# Fitting a nanobody to ClpS

A surface that mixes oily side chains with acids and histidines poses a chemical problem: a binder must cover the nonpolar patches without stranding polar groups away from water. Here that surface belongs to ClpS, the bacterial ATP-dependent Clp protease adapter protein, and the binder is a nanobody. All structures and binding changes are computed from modelled interfaces, not measured.

Target sequence: MYKVLMLNDDYTPMDFVVHILLKYFQKSEDEAVQIMLNVHQTGVGICGVYSFEIAETKVMQVIDDAKRNEHPLQCTLEKE

Starting nanobody: EVQLVESGGGLVQAGGSLRLSCVASGIDVEDSVLAWYRQPPGNERDWVATIVEGSTYYADSVKGRFTVSRDNAKNTLYLQMNSLEPEDTATYYCWDLFSKIWGQGTLVTVSS

Numbering is sequential along each chain and follows no antibody scheme. Each candidate adds mutations to the template, the best nanobody so far. The first template is the starting design, which has no reliable placement on ClpS.

## The CDR2 loop and its flanks

Is V52Y+Y57N expected to bind less well than the template? Yes, weaker binding is predicted. An aromatic ring appears at position 52 while the one at 57 gives way to a small amide. Neither design has a dependable pose, so contacts cannot explain the result.

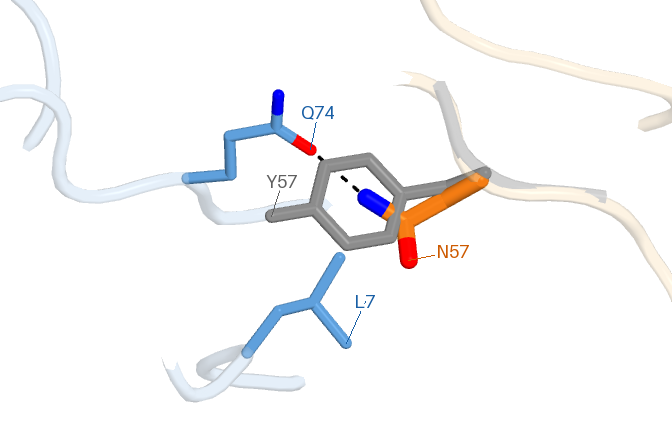
Y57N near target Leu7 and Gln74, with the template overlaid on the candidate's pose; close-ups show old side chains gray, new ones orange and target residues blue. Dashes in these pictures mark polar contacts in a single prediction; some don't hold up in repeat predictions, and the text doesn't count them.

Is T50R+V52T+Y57W a better, worse or equivalent predicted binder? A worse one. It adds a positive charge, a hydroxyl and a larger ring to CDR2, and its placement remains uncertain.

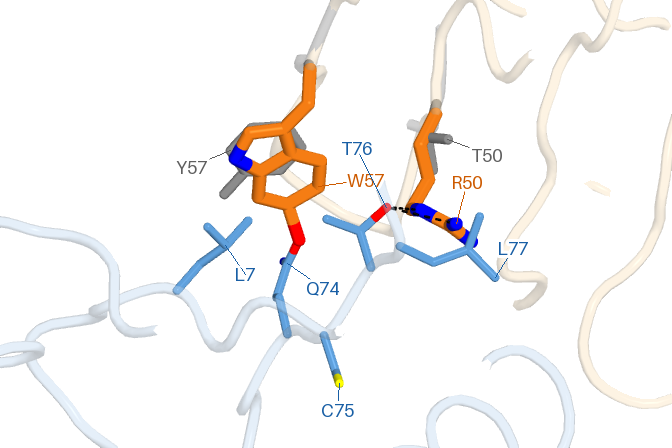
Y57W+T50R in overlay, near target Leu7, Gln74, Cys75, Thr76 and Leu77.

Is S55E+Y58L+A59Y predicted to help the nanobody stick? No, modelled binding worsens. The loop gains an acid and its tyrosine effectively moves one place along, with no trustworthy contacts to interpret.

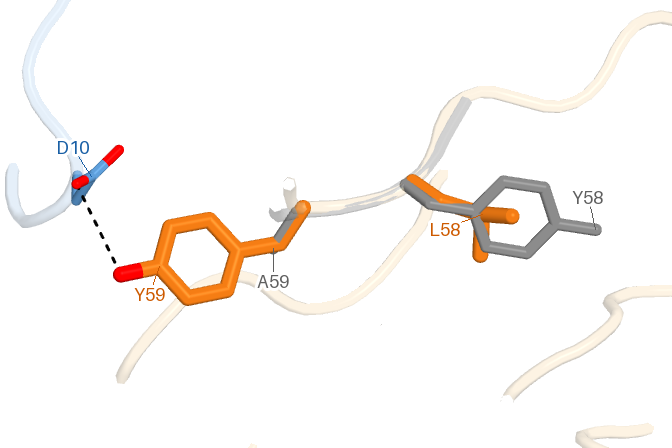
A59Y+Y58L in overlay, near target Asp10.

Should V52M+T56S+Y57L be expected to bind more weakly? Yes, that is the prediction. Methionine and leucine offer flexible nonpolar surface, but no definite docking emerges.

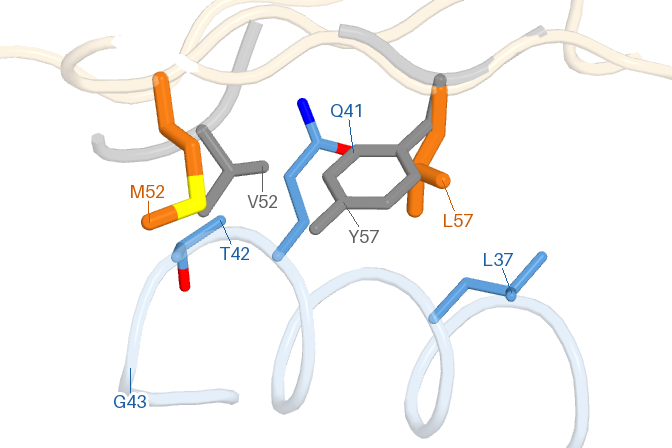
Y57L+V52M in overlay, near target Leu37, Gln41, Thr42 and Gly43.

How does T50V+E53Y+Y57R rate against the template? It is a worse predicted binder. Losing glutamate and adding arginine makes CDR2 more positive, though without a settled pose the charge cannot be blamed.

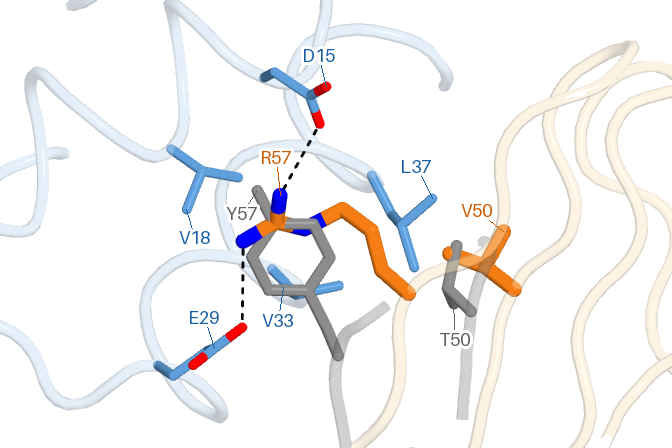
Y57R+T50V near target Asp15, Val18, Glu29, Val33 and Leu37.

## CDR2 alongside CDR3

Does E53I+L97R improve predicted binding? No, computed binding declines. CDR2 trades an acid for a hydrophobe and CDR3 a hydrophobe for a base, leaving the complex unresolved.

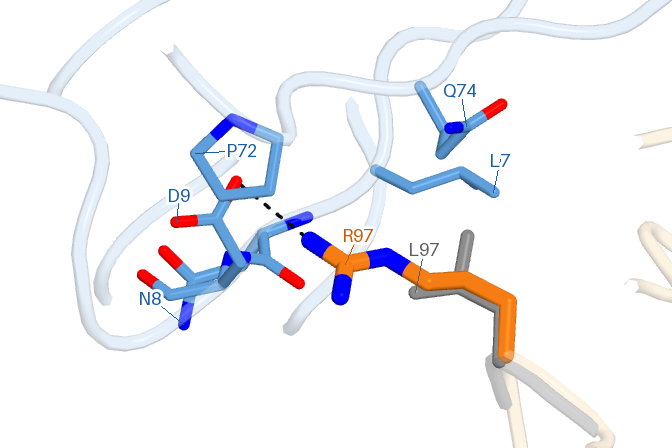
L97R in overlay, near target Leu7, Asn8, Asp9, Pro72 and Gln74.

Is E53D+Y58F predicted to bind less well than the template? No, comparable binding is expected. Both mutations are conservative, shortening an acid and removing a ring hydroxyl. The pose stays uncertain, and neither is kept.

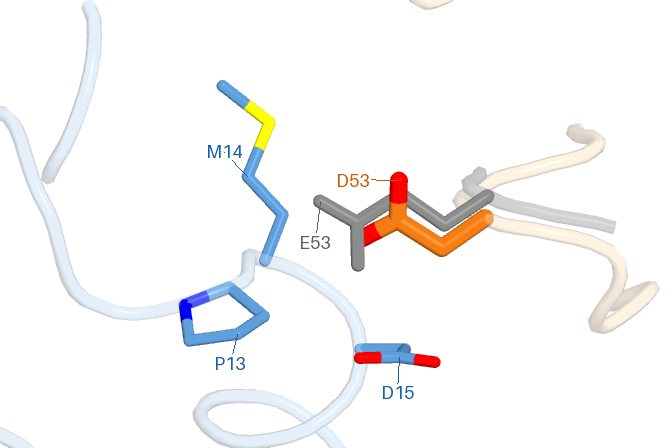
E53D near target Pro13, Met14 and Asp15.

Is V52I+Y57A better, worse or equivalent? About equivalent in predicted binding, so the template stands. Losing the ring of binder Tyr57 may cost little here, or isoleucine may compensate; no reliable structure distinguishes the two.

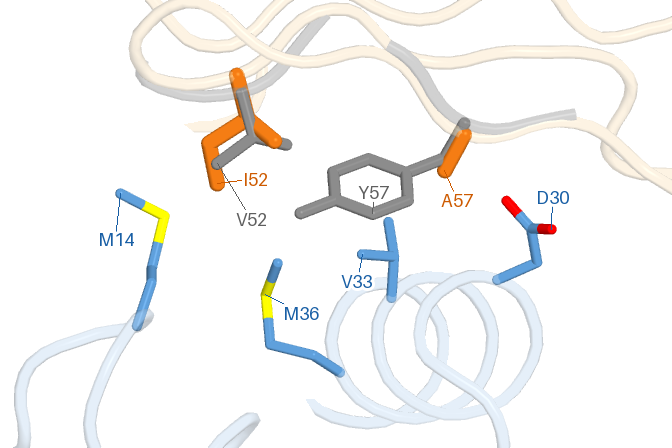
Y57A+V52I in overlay, near target Met14, Asp30, Val33 and Met36.

Does V52A+Y57F+A59P strengthen the modelled hold on ClpS? No, it is predicted to weaken it. The mutations trim a side chain, remove a hydroxyl and constrain the backbone. With docking still ambiguous, the cause is unknown.

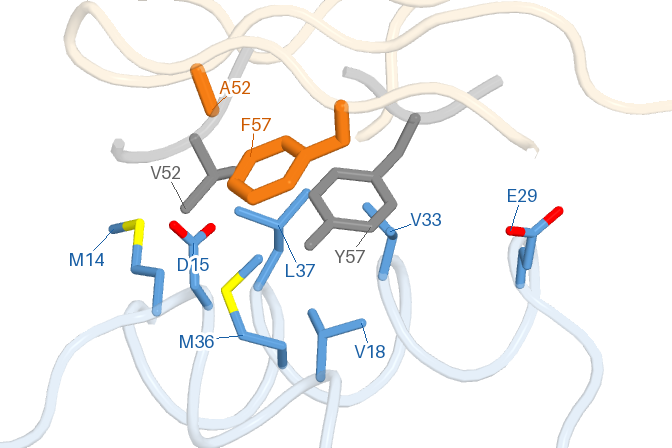
Y57F+V52A near target Met14, Asp15, Val18, Glu29 and Val33.

Is T50H+F98P predicted to bind less well? Yes, weaker binding is expected. CDR2 gains an imidazole, and CDR3 loses an aromatic ring to proline, which could reshape the loop. Again there is no firm pose to consult.

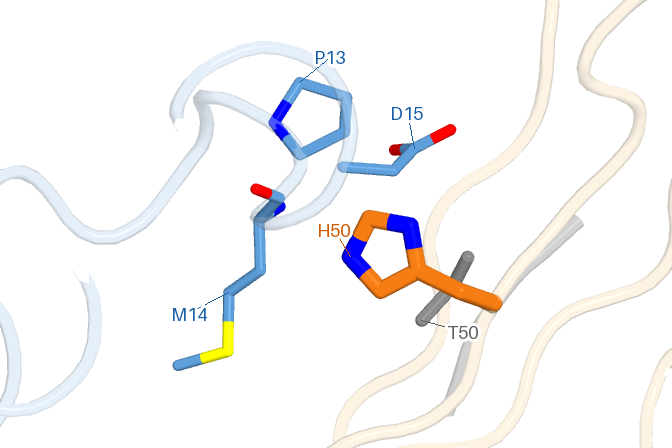
T50H in overlay, near target Pro13, Met14 and Asp15.

How does Y58I+L97Y compare? It is a far better predicted binder and becomes the template. A credible pose now appears: binder Tyr97 in CDR3 rests against target Leu37, and binder Ile58 in CDR2 makes a backbone hydrogen bond to target Glu29. A broad ring suits a leucine surface, whereas a backbone bond needs no particular side chain. That suggests Tyr97 matters more, although the two mutations arrive together.

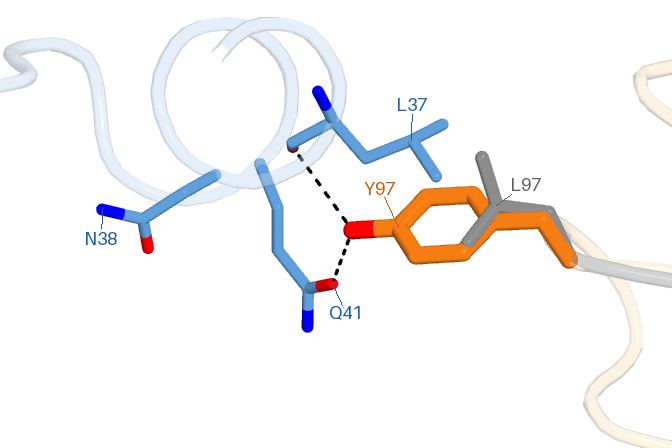
L97Y in overlay, near target Leu37, Asn38 and Gln41.

## The helical face of ClpS

Is E53N+Y57F+I58Y expected to make this template stick better? Yes, predicted binding improves greatly, and all three mutations carry forward. Binder Glu53 hydrogen-bonds to the backbone of target Met14 and Asp15, but sits near the like charge of Asp15. Neutral Asn53 bonds to Asp15 without that repulsion.

Binder Tyr57 touches target Val18, Glu29 and Val33, while Phe57 also reaches Asp15, His19 and Leu22. Without a hydroxyl to satisfy, the ring plausibly settles more fully between the helices. The restored binder Tyr58 keeps the backbone bond, so isoleucine is not required. Elsewhere, binder Tyr97 gains packing and a hydrogen bond with target His40, although some other contacts to target Met14, Met36 and Leu37 disappear. No single mutation can claim the gain.

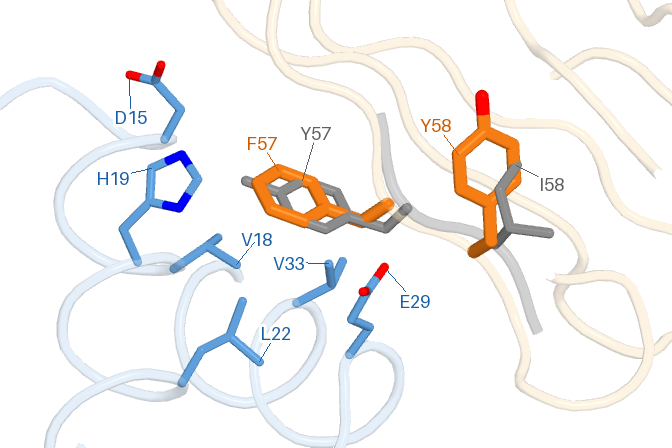
Y57F+I58Y near target Asp15, Val18, His19, Leu22, Glu29 and Val33.

Would N53V+F57Y+Y97H be expected to bind less well? Yes, far weaker binding is predicted. Binder Val53 touches target Met14 and Asp15 but loses asparagine's hydrogen bond. With its hydroxyl back, binder Tyr57 gives up target Asp15, His19 and Leu22. The shorter binder His97 keeps target Leu37 but loses Met14 and His40, including the hydrogen bond. Any of these losses could contribute.

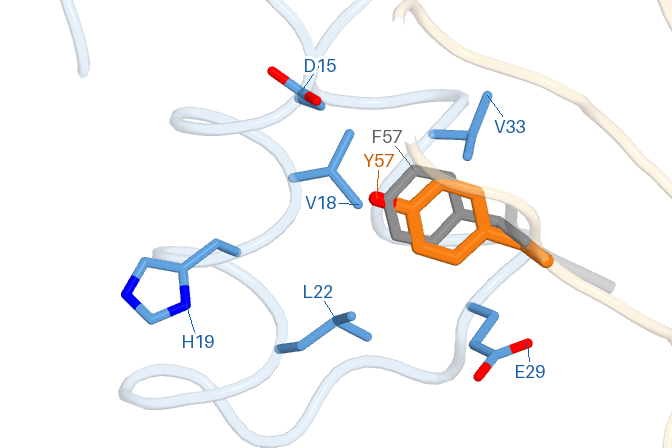
F57Y near target Asp15, Val18, His19, Leu22, Glu29 and Val33.

## Around target Met14 and Asp15

Is V52K+N53A better, worse or equivalent? Far worse in the prediction, and the nanobody no longer has a dependable placement. In the template, binder Val52 lies against target Met14 and Asp15, and binder Asn53 bonds to Asp15. Alanine cannot make that side-chain bond, and a long, charged lysine may fit poorly where valine sits, even with an acid nearby.

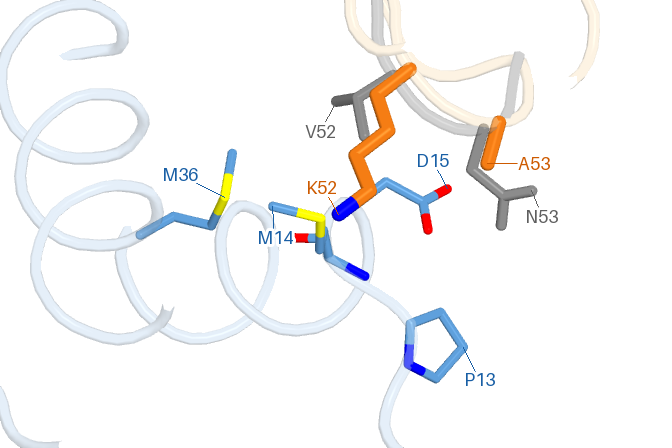
V52K+N53A overlaid on the template's pose, near target Pro13, Met14, Asp15 and Met36.

Does N53D+G54Q tighten predicted binding? No, modelled binding worsens, and the template stays. Binder Asp53 bonds to the backbone of target Met14 and Asp15, but brings a negative charge beside Asp15. Binder Gln54 adds a backbone hydrogen bond to Asp15, where glycine has no lasting contact. Binder Ser55 gains a bond to target His19, while binder Tyr97 loses its bond to target His40. That loss and the repulsion may outweigh the new bonds.

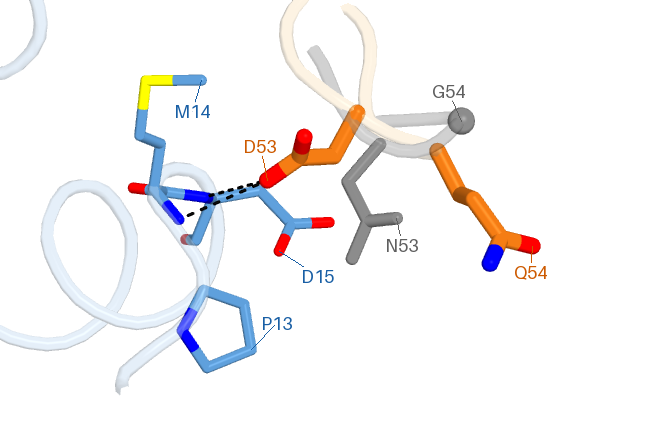
N53D+G54Q near target Pro13, Met14 and Asp15.

Is N53D+G54Q+K100D expected to bind less well than the template? No, better binding is predicted, and this becomes the template. Binder Asp53, Gln54 and Ser55 make the same new bonds as in the previous candidate, but Tyr97 now keeps its bond to target His40.

The two candidates differ only by K100D in CDR3, so that mutation earns the credit in this background. Neither lysine nor aspartate there touches ClpS consistently, so direct contacts do not explain it. An indirect effect on the shape of CDR3 is one possibility.

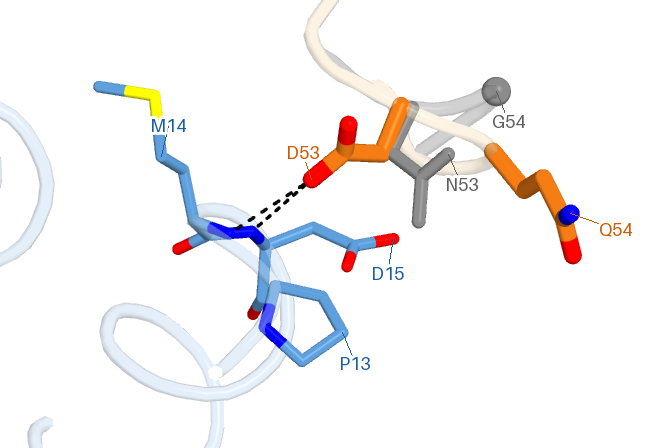
The N53D+G54Q portion of this candidate, near target Pro13, Met14 and Asp15.

## Around target Glu29 and His40

How does Y58R+Y97Q rate? It is a far worse predicted binder and is not kept. Binder Arg58 retains the backbone bond to target Glu29 but gains no salt bridge. Binder Gln97 still touches target Leu37 and adds a backbone bond to target Gln41, yet loses both packing and hydrogen bonding with His40. Binder Trp95 also leaves target Leu37. Losing the ring at 97 is a plausible cause, though Y58R may contribute.

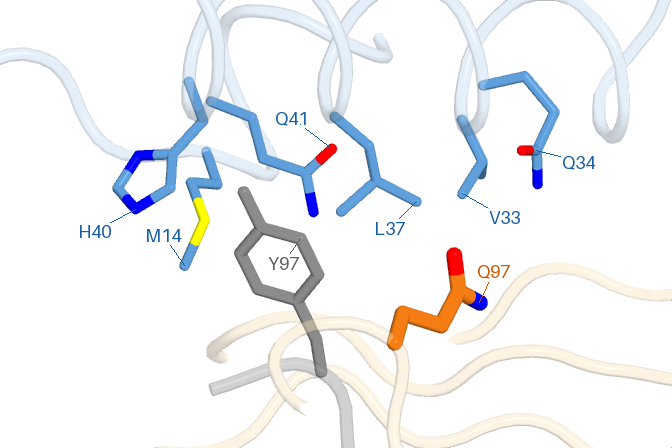
Y97Q near target Met14, Val33, Gln34, Leu37, His40 and Gln41.

## The whole interface

The best design carries E53D+G54Q+Y57F+L97Y+K100D and is predicted to bind far better than the start, with a confidently modelled interface.

Final nanobody: EVQLVESGGGLVQAGGSLRLSCVASGIDVEDSVLAWYRQPPGNERDWVATIVDQSTFYADSVKGRFTVSRDNAKNTLYLQMNSLEPEDTATYYCWDYFSDIWGQGTLVTVSS

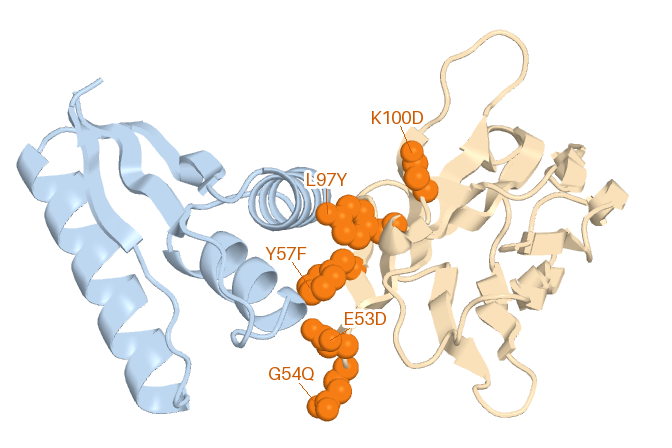
The whole complex, with ClpS pale blue, the nanobody pale orange and side chains that differ from the start as orange spheres.

The predictions favor two aromatic anchors on the binder. Phe57 spreads across target Val18, Leu22, Val33 and their polar neighbors. Tyr97 covers target Leu37 and hydrogen-bonds to His40, flanked by binder Trp95 and Phe98.

Around target Asp15, they favor a compact binder Val52 and hydrogen bonds from positions 53 to 55. Asparagine suits 53, while Asp53 with Gln54 improves on it only alongside Asp100. Target Glu29 takes a backbone bond from binder position 58, which several side chains preserve, and a salt bridge from framework Lys63.

The predictions disfavor candidates that restore the hydroxyl at binder position 57, shrink Tyr97 to histidine or glutamine, put lysine at 52, or make 53 nonpolar. Each of these warnings comes from combined mutations, so none is established alone.